# Editing a minibinder against a TerB-C domain protein

A leucine sits at the end of one helix of the target, between a serine and an aspartate, at a site made of helices and acidic loops. The target is a TerB-C domain-containing protein from Oscillatoriales, possibly a single domain of it, and the binder is a helical miniprotein of 75 residues.

Target sequence: MNDSANKFLLSMLLAIKELDSPLNAEENENLYIAGQQLSLDPTAWETDIEPTLMEIINNNPSLNTVFQNINSKLEKIDEIPQNLIPNTEEITALIPTEENQPLERPIPDIDMSDFQSNEITNAAIQIISSPEPSETVKKISKFDKLLNLISQKYSDNK

Starting binder: SNLSKREKEKIDKAIARELFREMIAKLKELKKKGLKEEDVKEYKKEFMKVVKRKLSKKNYDTLDYLFDGIVKAMQ

Predicted starting complex, target first:
Amino acid sequence: MNDSANKFLLSMLLAIKELDSPLNAEENENLYIAGQQLSLDPTAWETDIEPTLMEIINNNPSLNTVFQNINSKLEKIDEIPQNLIPNTEEITALIPTEENQPLERPIPDIDMSDFQSNEITNAAIQIISSPEPSETVKKISKFDKLLNLISQKYSDNK
Amino acid sequence: SNLSKREKEKIDKAIARELFREMIAKLKELKKKGLKEEDVKEYKKEFMKVVKRKLSKKNYDTLDYLFDGIVKAMQ
Repeated sequence: MNDSANKFLLSMLLAIKELDSPLNAEENENLYIAGQQLSLDPTAWETDIEPTLMEIINNNPSLNTVFQNINSKLEKIDEIPQNLIPNTEEITALIPTEENQPLERPIPDIDMSDFQSNEITNAAIQIISSPEPSETVKKISKFDKLLNLISQKYSDNK
Repeated sequence: SNLSKREKEKIDKAIARELFREMIAKLKELKKKGLKEEDVKEYKKEFMKVVKRKLSKKNYDTLDYLFDGIVKAMQ
């Protein structure tokens, strides 16, 4: 995953967090599909994953407005502070146990060796593949700190 | 030798990615028609025959798992 894709994913997660209402069932379904695509084939970012995520954003005007605002601010940051990205254990603790395993089958070993930044990508996969991404992301206090950081560093010029 | 093994793995993953795209497109089509159990079961049977012919056991198991997960998410 390149830097632009990581900023896209993070912008989307932060926008979902800032949104007043939860996502609807169709939005959650399409996020789940995108999460599985990202796990299976991160090289399909431009052809499949980003277009799927943009369709979700474009079809939700409130989400799109917040996404564009956050993304414009995030693009101005050279490095995303990794200490403000939750790890797998922090996210797992926020998702109900029975919904973390919707199937009673062993999870296949998925090769993620081509990922450039595993923490942002891993957090995105885990959150958007969860049953209620909005509820999960709103509980992540590190994202509150990240939102404050990008607001403080925002310049008046675009 | 190692490069050839890596190339086979890359090809196997590329085929899996294409088959996953086809799976999603077909399942979305079936969802528009009501996601009927008999249609899903019939499609899965045919899809997994193709997967078995074209992919390694690892990626067969992966797509089998993802198929069921996507169907559940669509319900």

Every structure and outcome here was computed, with no assay behind it.

The starting binder met the target mainly through helices 1 and 3. Its Phe20 and Leu66 touched that leucine, the target's Leu40, while its Lys13, Arg17, Arg21 and Lys31 paired with acidic groups. Each candidate was made from the running best and compared with it.

## K13R/K72L

K13R/K72L left predicted binding basically where it was. In helix 1, Arg13 kept the lysine's salt bridge to the target's Asp114 and also leaned against Asp41. In helix 3, Leu72 gave up a faint contact with the target's Pro102 and Leu103. Neither edit was kept.

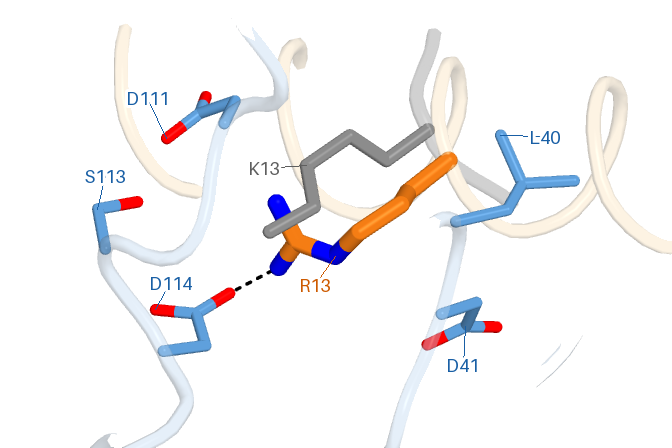
K13R near the target's Asp41 and Asp114, with the old side chain gray, the new one orange and target residues blue. In every panel, a dashed line is a polar contact in that particular model; the discussion ignores those that don't recur across predictions.

## R21Y

The verdict on R21Y was an impaired binder, as modelled. Arg21, in helix 1, had formed a salt bridge with the target's Asp48, whereas the tyrosine rested against Gln37. A neutral ring cannot replace a charge pair, which probably explains the decline. Arg21 stayed.

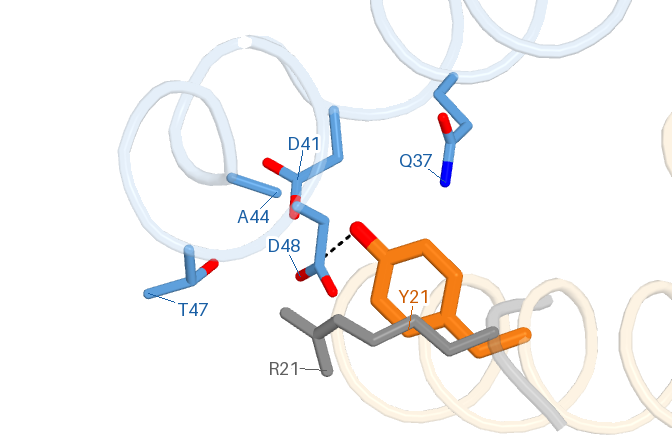
R21Y with the target's Gln37 and Asp48.

## F20V

The binder bearing F20V was predicted to underperform the running best. Phe20, in helix 1, had covered the target's Gln37 and Leu40, but valine made no lasting contact. The binder's Tyr65 and Ile70 also lost contact with the target's Pro108 and Tyr32, respectively. Valine was probably too short to fill the space, and Phe20 stayed.

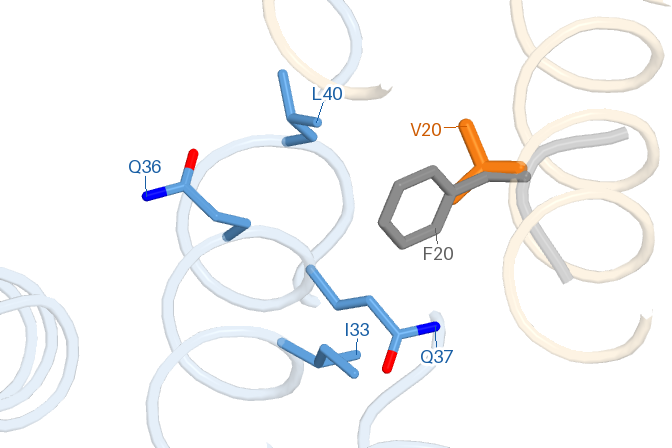
F20V with the target's Gln37 and Leu40.

## R17G

With R17G applied, binding was expected to persist about unchanged. The salt bridge from helix 1 to the target's Asp41 disappeared, and glycine only grazed Leu40 and Asp41. That charge pair apparently contributed little on balance. The edit was not kept.

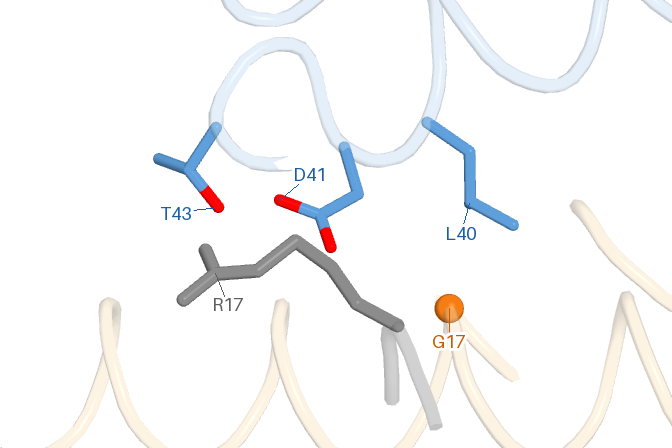
R17G with the target's Leu40 and Asp41.

## R17A/R21I

Mutant R17A/R21I showed diminished binding in the prediction. Ala17 and Ile21 still touched the target's Asp41 and Asp48, respectively, but both salt bridges were gone and the binder settled differently. The earlier single edits made position 21 the likelier cause, although this pair could not establish that. Both arginines stayed.

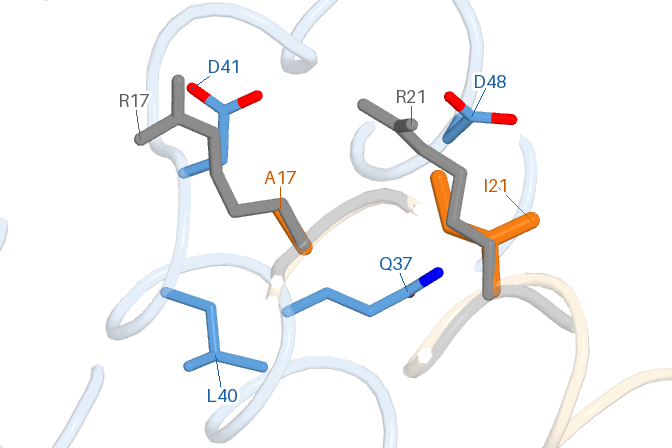
R17A/R21I with the target's Asp41 and Asp48, the old binder overlaid on the new pose.

## E9R/N59M

E9R/N59M pushed predicted binding sharply upward. Neither original residue had held a contact with the target. In helix 1, Arg9 now formed a salt bridge with the target's Asp111 and a hydrogen bond to Ser113, while in helix 3, Met59 lay against Leu40.

A positive charge facing an acidic loop and a flexible nonpolar chain beside a leucine both made chemical sense, but their shares could not be separated. This candidate became the running best.

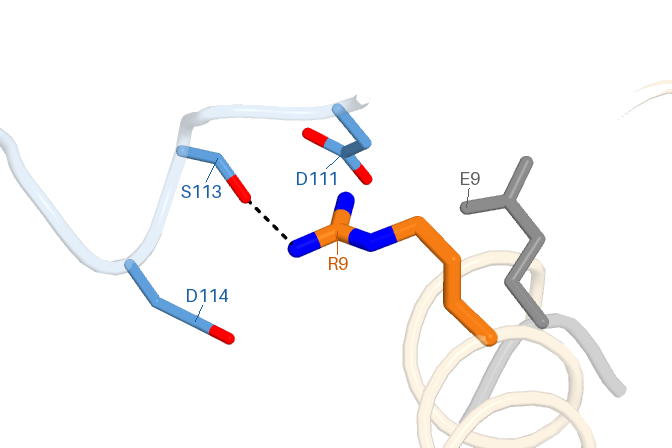
E9R with the target's Asp111, Ser113 and Asp114.

## R9D/I24R/G69D

The R9D/I24R/G69D variant was computed to be a severely impaired binder. No reliable pose emerged, so its contacts could not be read. Possible causes included an acid at position 9 facing the target's Asp111, and new charges where the binder's Ile24 had met Ile33 and its Gly69 had skimmed Tyr32 and Leu103. The candidate was dropped.

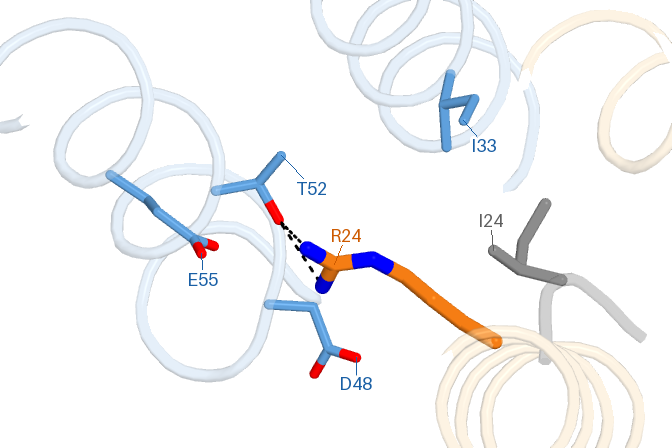
I24R with the target's Ile33, Asp48, Thr52 and Glu55.

## R9W/I24G/G69F

The binder bearing R9W/I24G/G69F fell far short of the running best in the model. Trp9 lay on the target's Asp109, without arginine's links to Asp111 and Ser113. Gly24 lost the target's Ile33, which Phe69 touched instead, and the whole binder moved. Removing bulk from helix 1 while adding it to helix 3 may have spoiled the fit. None of the edits was kept.

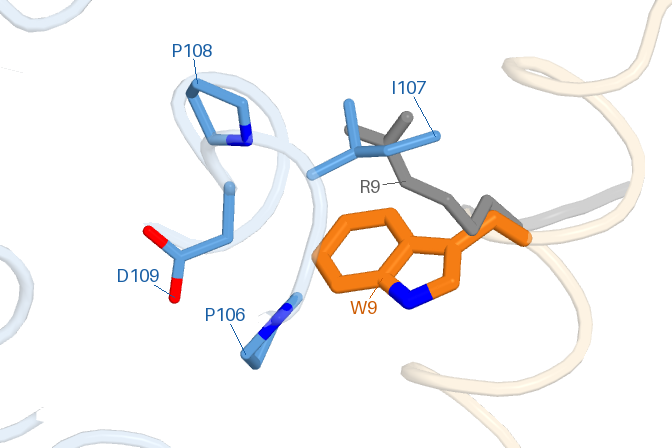
R9W with the target's Pro106 to Asp109, the old binder overlaid on the new pose.

## K13R

When K13R was applied alone, binding was predicted to strengthen. In the running best, Lys13 only brushed the target. Arg13 formed a salt bridge with the target's Asp114 and lay against both that residue and Phe115. Its broad, flat guanidinium group plausibly suited an acid with an aromatic neighbor.

The same edit had made no clear difference alongside K72L in the starting binder, so its value seemed to depend on context. This candidate became the running best.

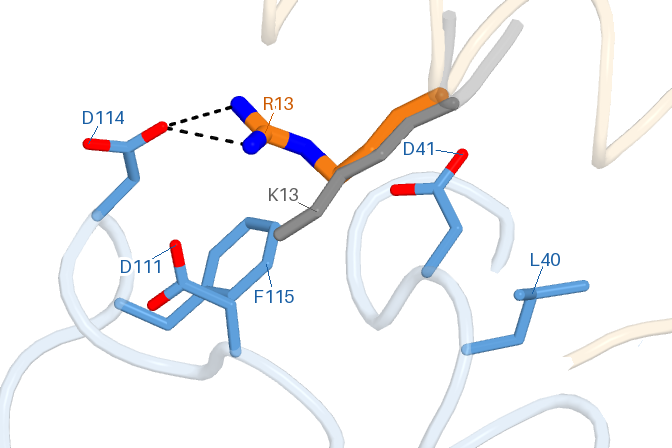
K13R with the target's Asp114 and Phe115.

## R13Y

Mutant R13Y had greatly diminished binding in the calculation. The tyrosine touched the target's Ile110 and Met112 in place of Asp114 and Phe115, and the binder's Arg9 also lost a salt bridge to Asp114. New nonpolar contacts apparently could not make up for the missing charge beside this acidic loop. Arg13 stayed.

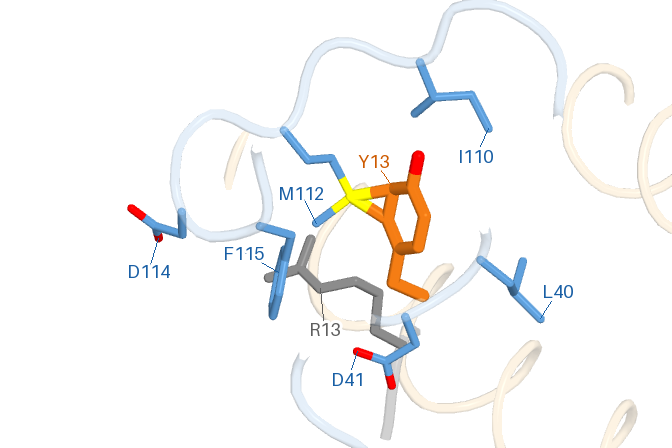
R13Y with the target's Ile110, Met112, Asp114 and Phe115.

## R13K/A73V

R13K/A73V moved predicted binding essentially nowhere. Lys13 lost arginine's hold on the target's Asp114 and Phe115, while Val73, in helix 3, kept alanine's contact with Tyr32 and added Glu29. A gain may have offset a loss, but the valine was never tested alone. The running best stood.

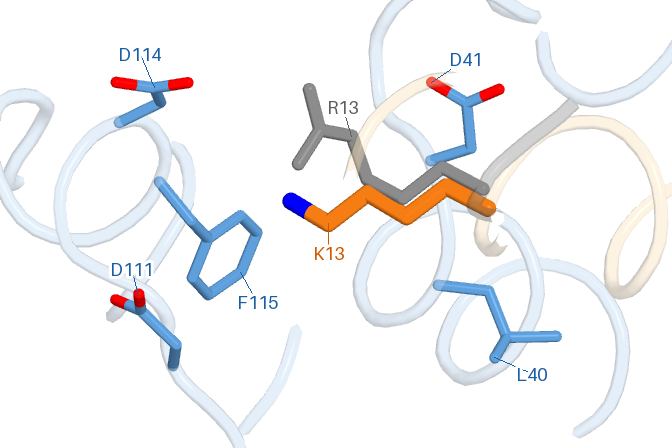
R13K with the target's Asp41, Asp114 and Phe115.

## I24F/L63E/G69S

For I24F/L63E/G69S, the computed verdict was a much poorer binder, with no trustworthy pose to inspect. The edits had enlarged the side chain facing the target's Ile33, placed an acid near Leu40, and replaced the glycine beside Tyr32 and Leu103. Crowding or a poorly solvated charge was conceivable, though neither could be confirmed. The candidate was set aside.

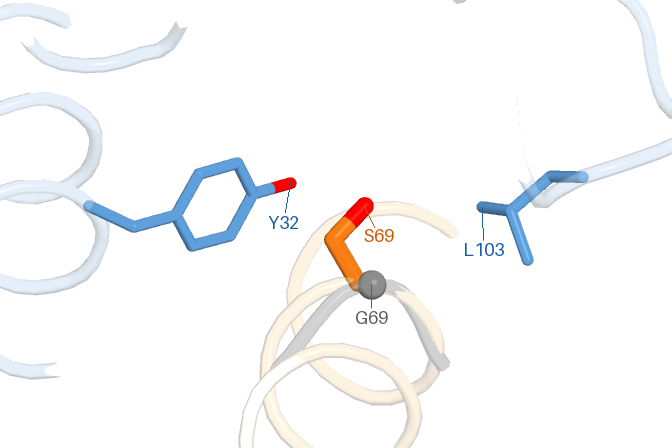
G69S with the target's Tyr32 and Leu103, the variant overlaid on the earlier design's pose.

## V51L/K58E/L66K

The binder bearing V51L/K58E/L66K was predicted to outperform the running best. Position 51, in helix 2, stayed clear of the target. In helix 3, Glu58 traded lysine's contact with the target's Asp109 for one with Ile110 and a hydrogen bond to the backbone of Asp111.

Leu66 had simply rested on the target's Gln36, whereas Lys66 hydrogen-bonded to Gln36 and Ser39 and lay along Leu40. A hydrocarbon stem with a polar tip plausibly suited this mixed surface. No edit could be credited alone, and all three passed into the new running best.

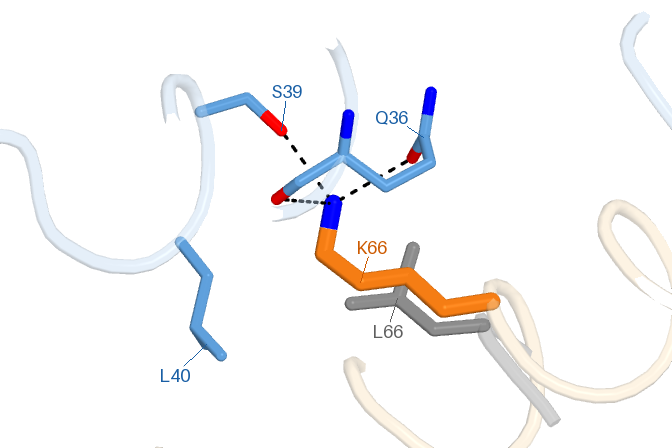
L66K with the target's Gln36, Ser39 and Leu40.

## K31T/D64W

With K31T/D64W applied, binding was expected to weaken. Thr31, in helix 1, lost lysine's salt bridge to the target's Glu29. Trp64 found no partner where aspartate had only grazed Arg105. The binder's Glu58, Asp61 and Tyr65 also lost contacts along the target's loop, so the cost could have arisen in either region. Both edits were discarded.

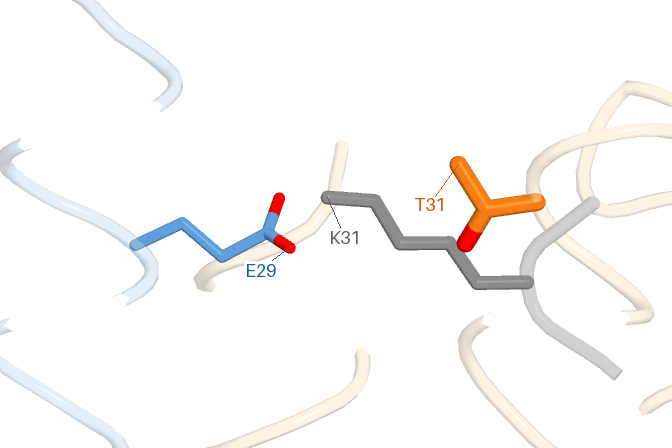
K31T with the target's Glu29.

## R17Q/F20M/D64N

Mutant R17Q/F20M/D64N roughly preserved the modelled binding. Gln17 lost the salt bridge to the target's Asp41 but still touched it, along with Leu40 and Ala44. Asn64 made no lasting contact. Met20 covered the target's Gln36, Gln37 and Leu40 just as phenylalanine had, suggesting, in light of the valine result, that reach mattered more than aromaticity. The edits were not adopted.

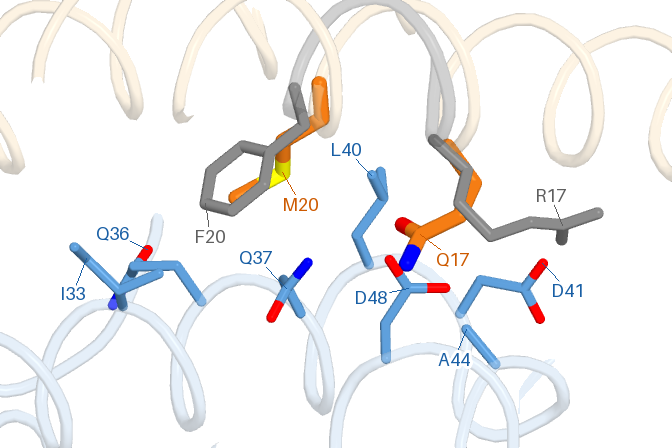
R17Q/F20M with the target's Gln36, Gln37, Leu40, Asp41 and Ala44.

## D61E

D61E basically held predicted binding level. Asp61, in helix 3, had rested on the target's Pro108, while the longer glutamate only skimmed Pro108 and Arg105. That contact seemed to matter little, and Asp61 stayed.

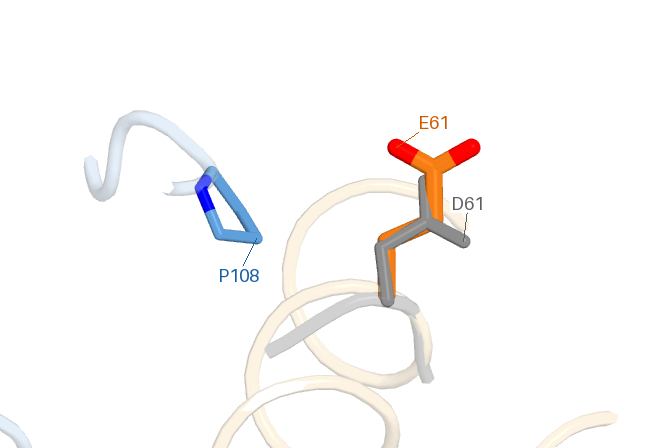
D61E with the target's Pro108.

## I24W/E58H/G69Q

The I24W/E58H/G69Q variant was judged an impaired binder by the prediction. Trp24 kept contact with the target's Ile33 and added Glu29, and Gln69 reached Pro102. His58, however, lost both Ile110 and the backbone hydrogen bond to Asp111, and the binder's Lys28 lost its hydrogen bond to the target's Asn30. These losses may have outweighed the additions. The candidate was dropped.

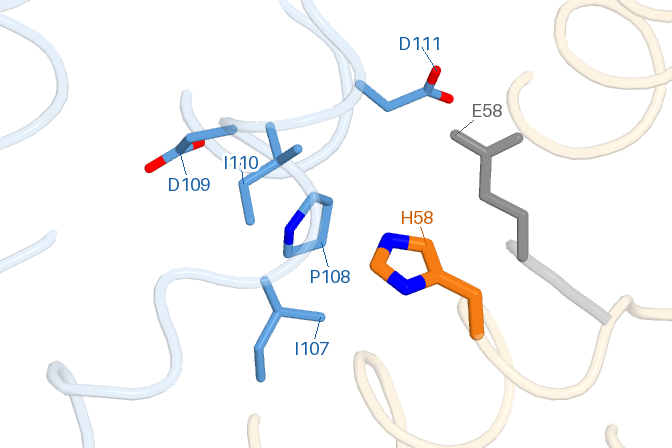
E58H with the target's Ile110 and Asp111.

## R9F/D68E

The binder bearing R9F/D68E performed like the running best in the model. Phe9 gave up salt bridges to the target's Asp111 and Asp114, and Glu68, in helix 3, gave up one to Arg105. The binder's Arg13 switched its salt bridge from Asp114 to Asp41. The contacts did not explain why so many losses cost so little, but Arg9 was evidently not indispensable here. Neither edit was kept.

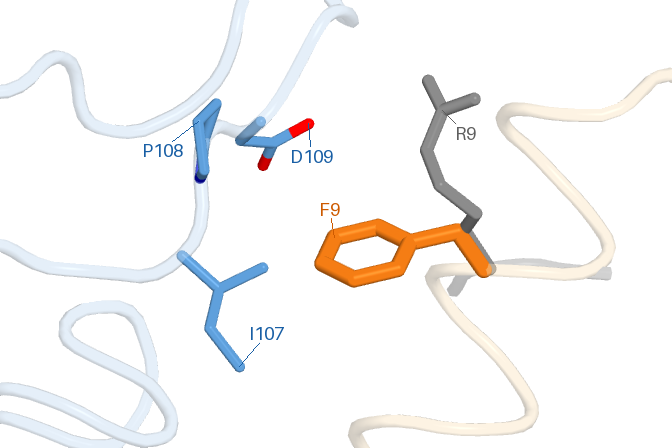
R9F with the target's Ile107, Pro108 and Asp109, the old binder overlaid on the new pose.

## R9I/I70Y

When R9I/I70Y was applied, binding was predicted to weaken. Ile9 lost the target's Asp111 and Asp114. Tyr70, in helix 3, kept contact with Tyr32 and Ile33 and added hydrogen bonds to Glu29 and Tyr32, but the binder's Arg13, Arg17 and Lys28 each lost a contact. Since phenylalanine had been tolerated at position 9 alongside D68E, the missing charge alone seemed an incomplete explanation. The bulkier tyrosine may have disturbed the fit, and the running best stood.

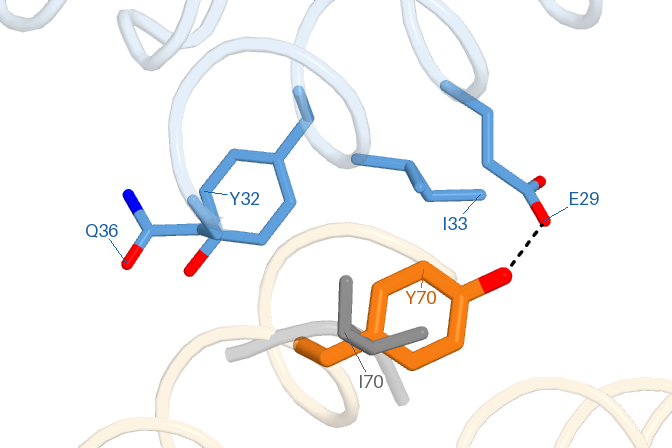
I70Y with the target's Glu29, Tyr32 and Ile33.

## What this target wants from a binder

The best design carried E9R/K13R/V51L/K58E/N59M/L66K. It was predicted to bind far better than the starting binder, with a confidently modelled interface.

Final binder: SNLSKREKRKIDRAIARELFREMIAKLKELKKKGLKEEDVKEYKKEFMKVLKRKLSKEMYDTLDYKFDGIVKAMQ

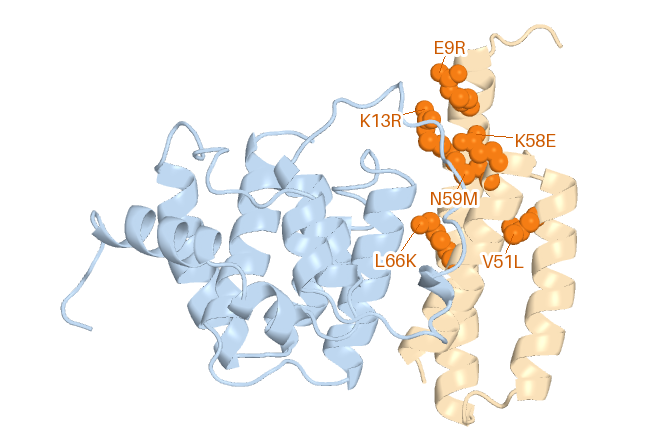
The whole final complex, with the target pale blue, the binder pale orange and the side chains that differ from the start as orange spheres.

The predictions favored positive charge along helix 1. The clearest cases were arginine at binder position 13, beside the target's Asp114 and Phe115, and at position 21, opposite Asp48. Arg9 and Lys31 also paired with target acids, though their individual worth was less certain, and Arg17 was replaceable.

Around the target's Leu40, the predictions favored a large nonpolar side chain at binder position 20, either phenylalanine or possibly methionine. Met59, Lys66 with its polar tip, and Glu58 at the nearby loop backbone all arrived in favorable combinations. The binder's Ile24 and Ile70 covered the target's Ile33, while its Tyr65 lay across Leu103, Ile107 and Pro108.

The predictions argued against tyrosine at binder positions 13 or 21 and against shrinking position 20 to valine. Every candidate that replaced Ile24 and Gly69 also fared worse, although the two were never changed separately. Added contacts were not enough to improve a design, particularly when established ones were lost.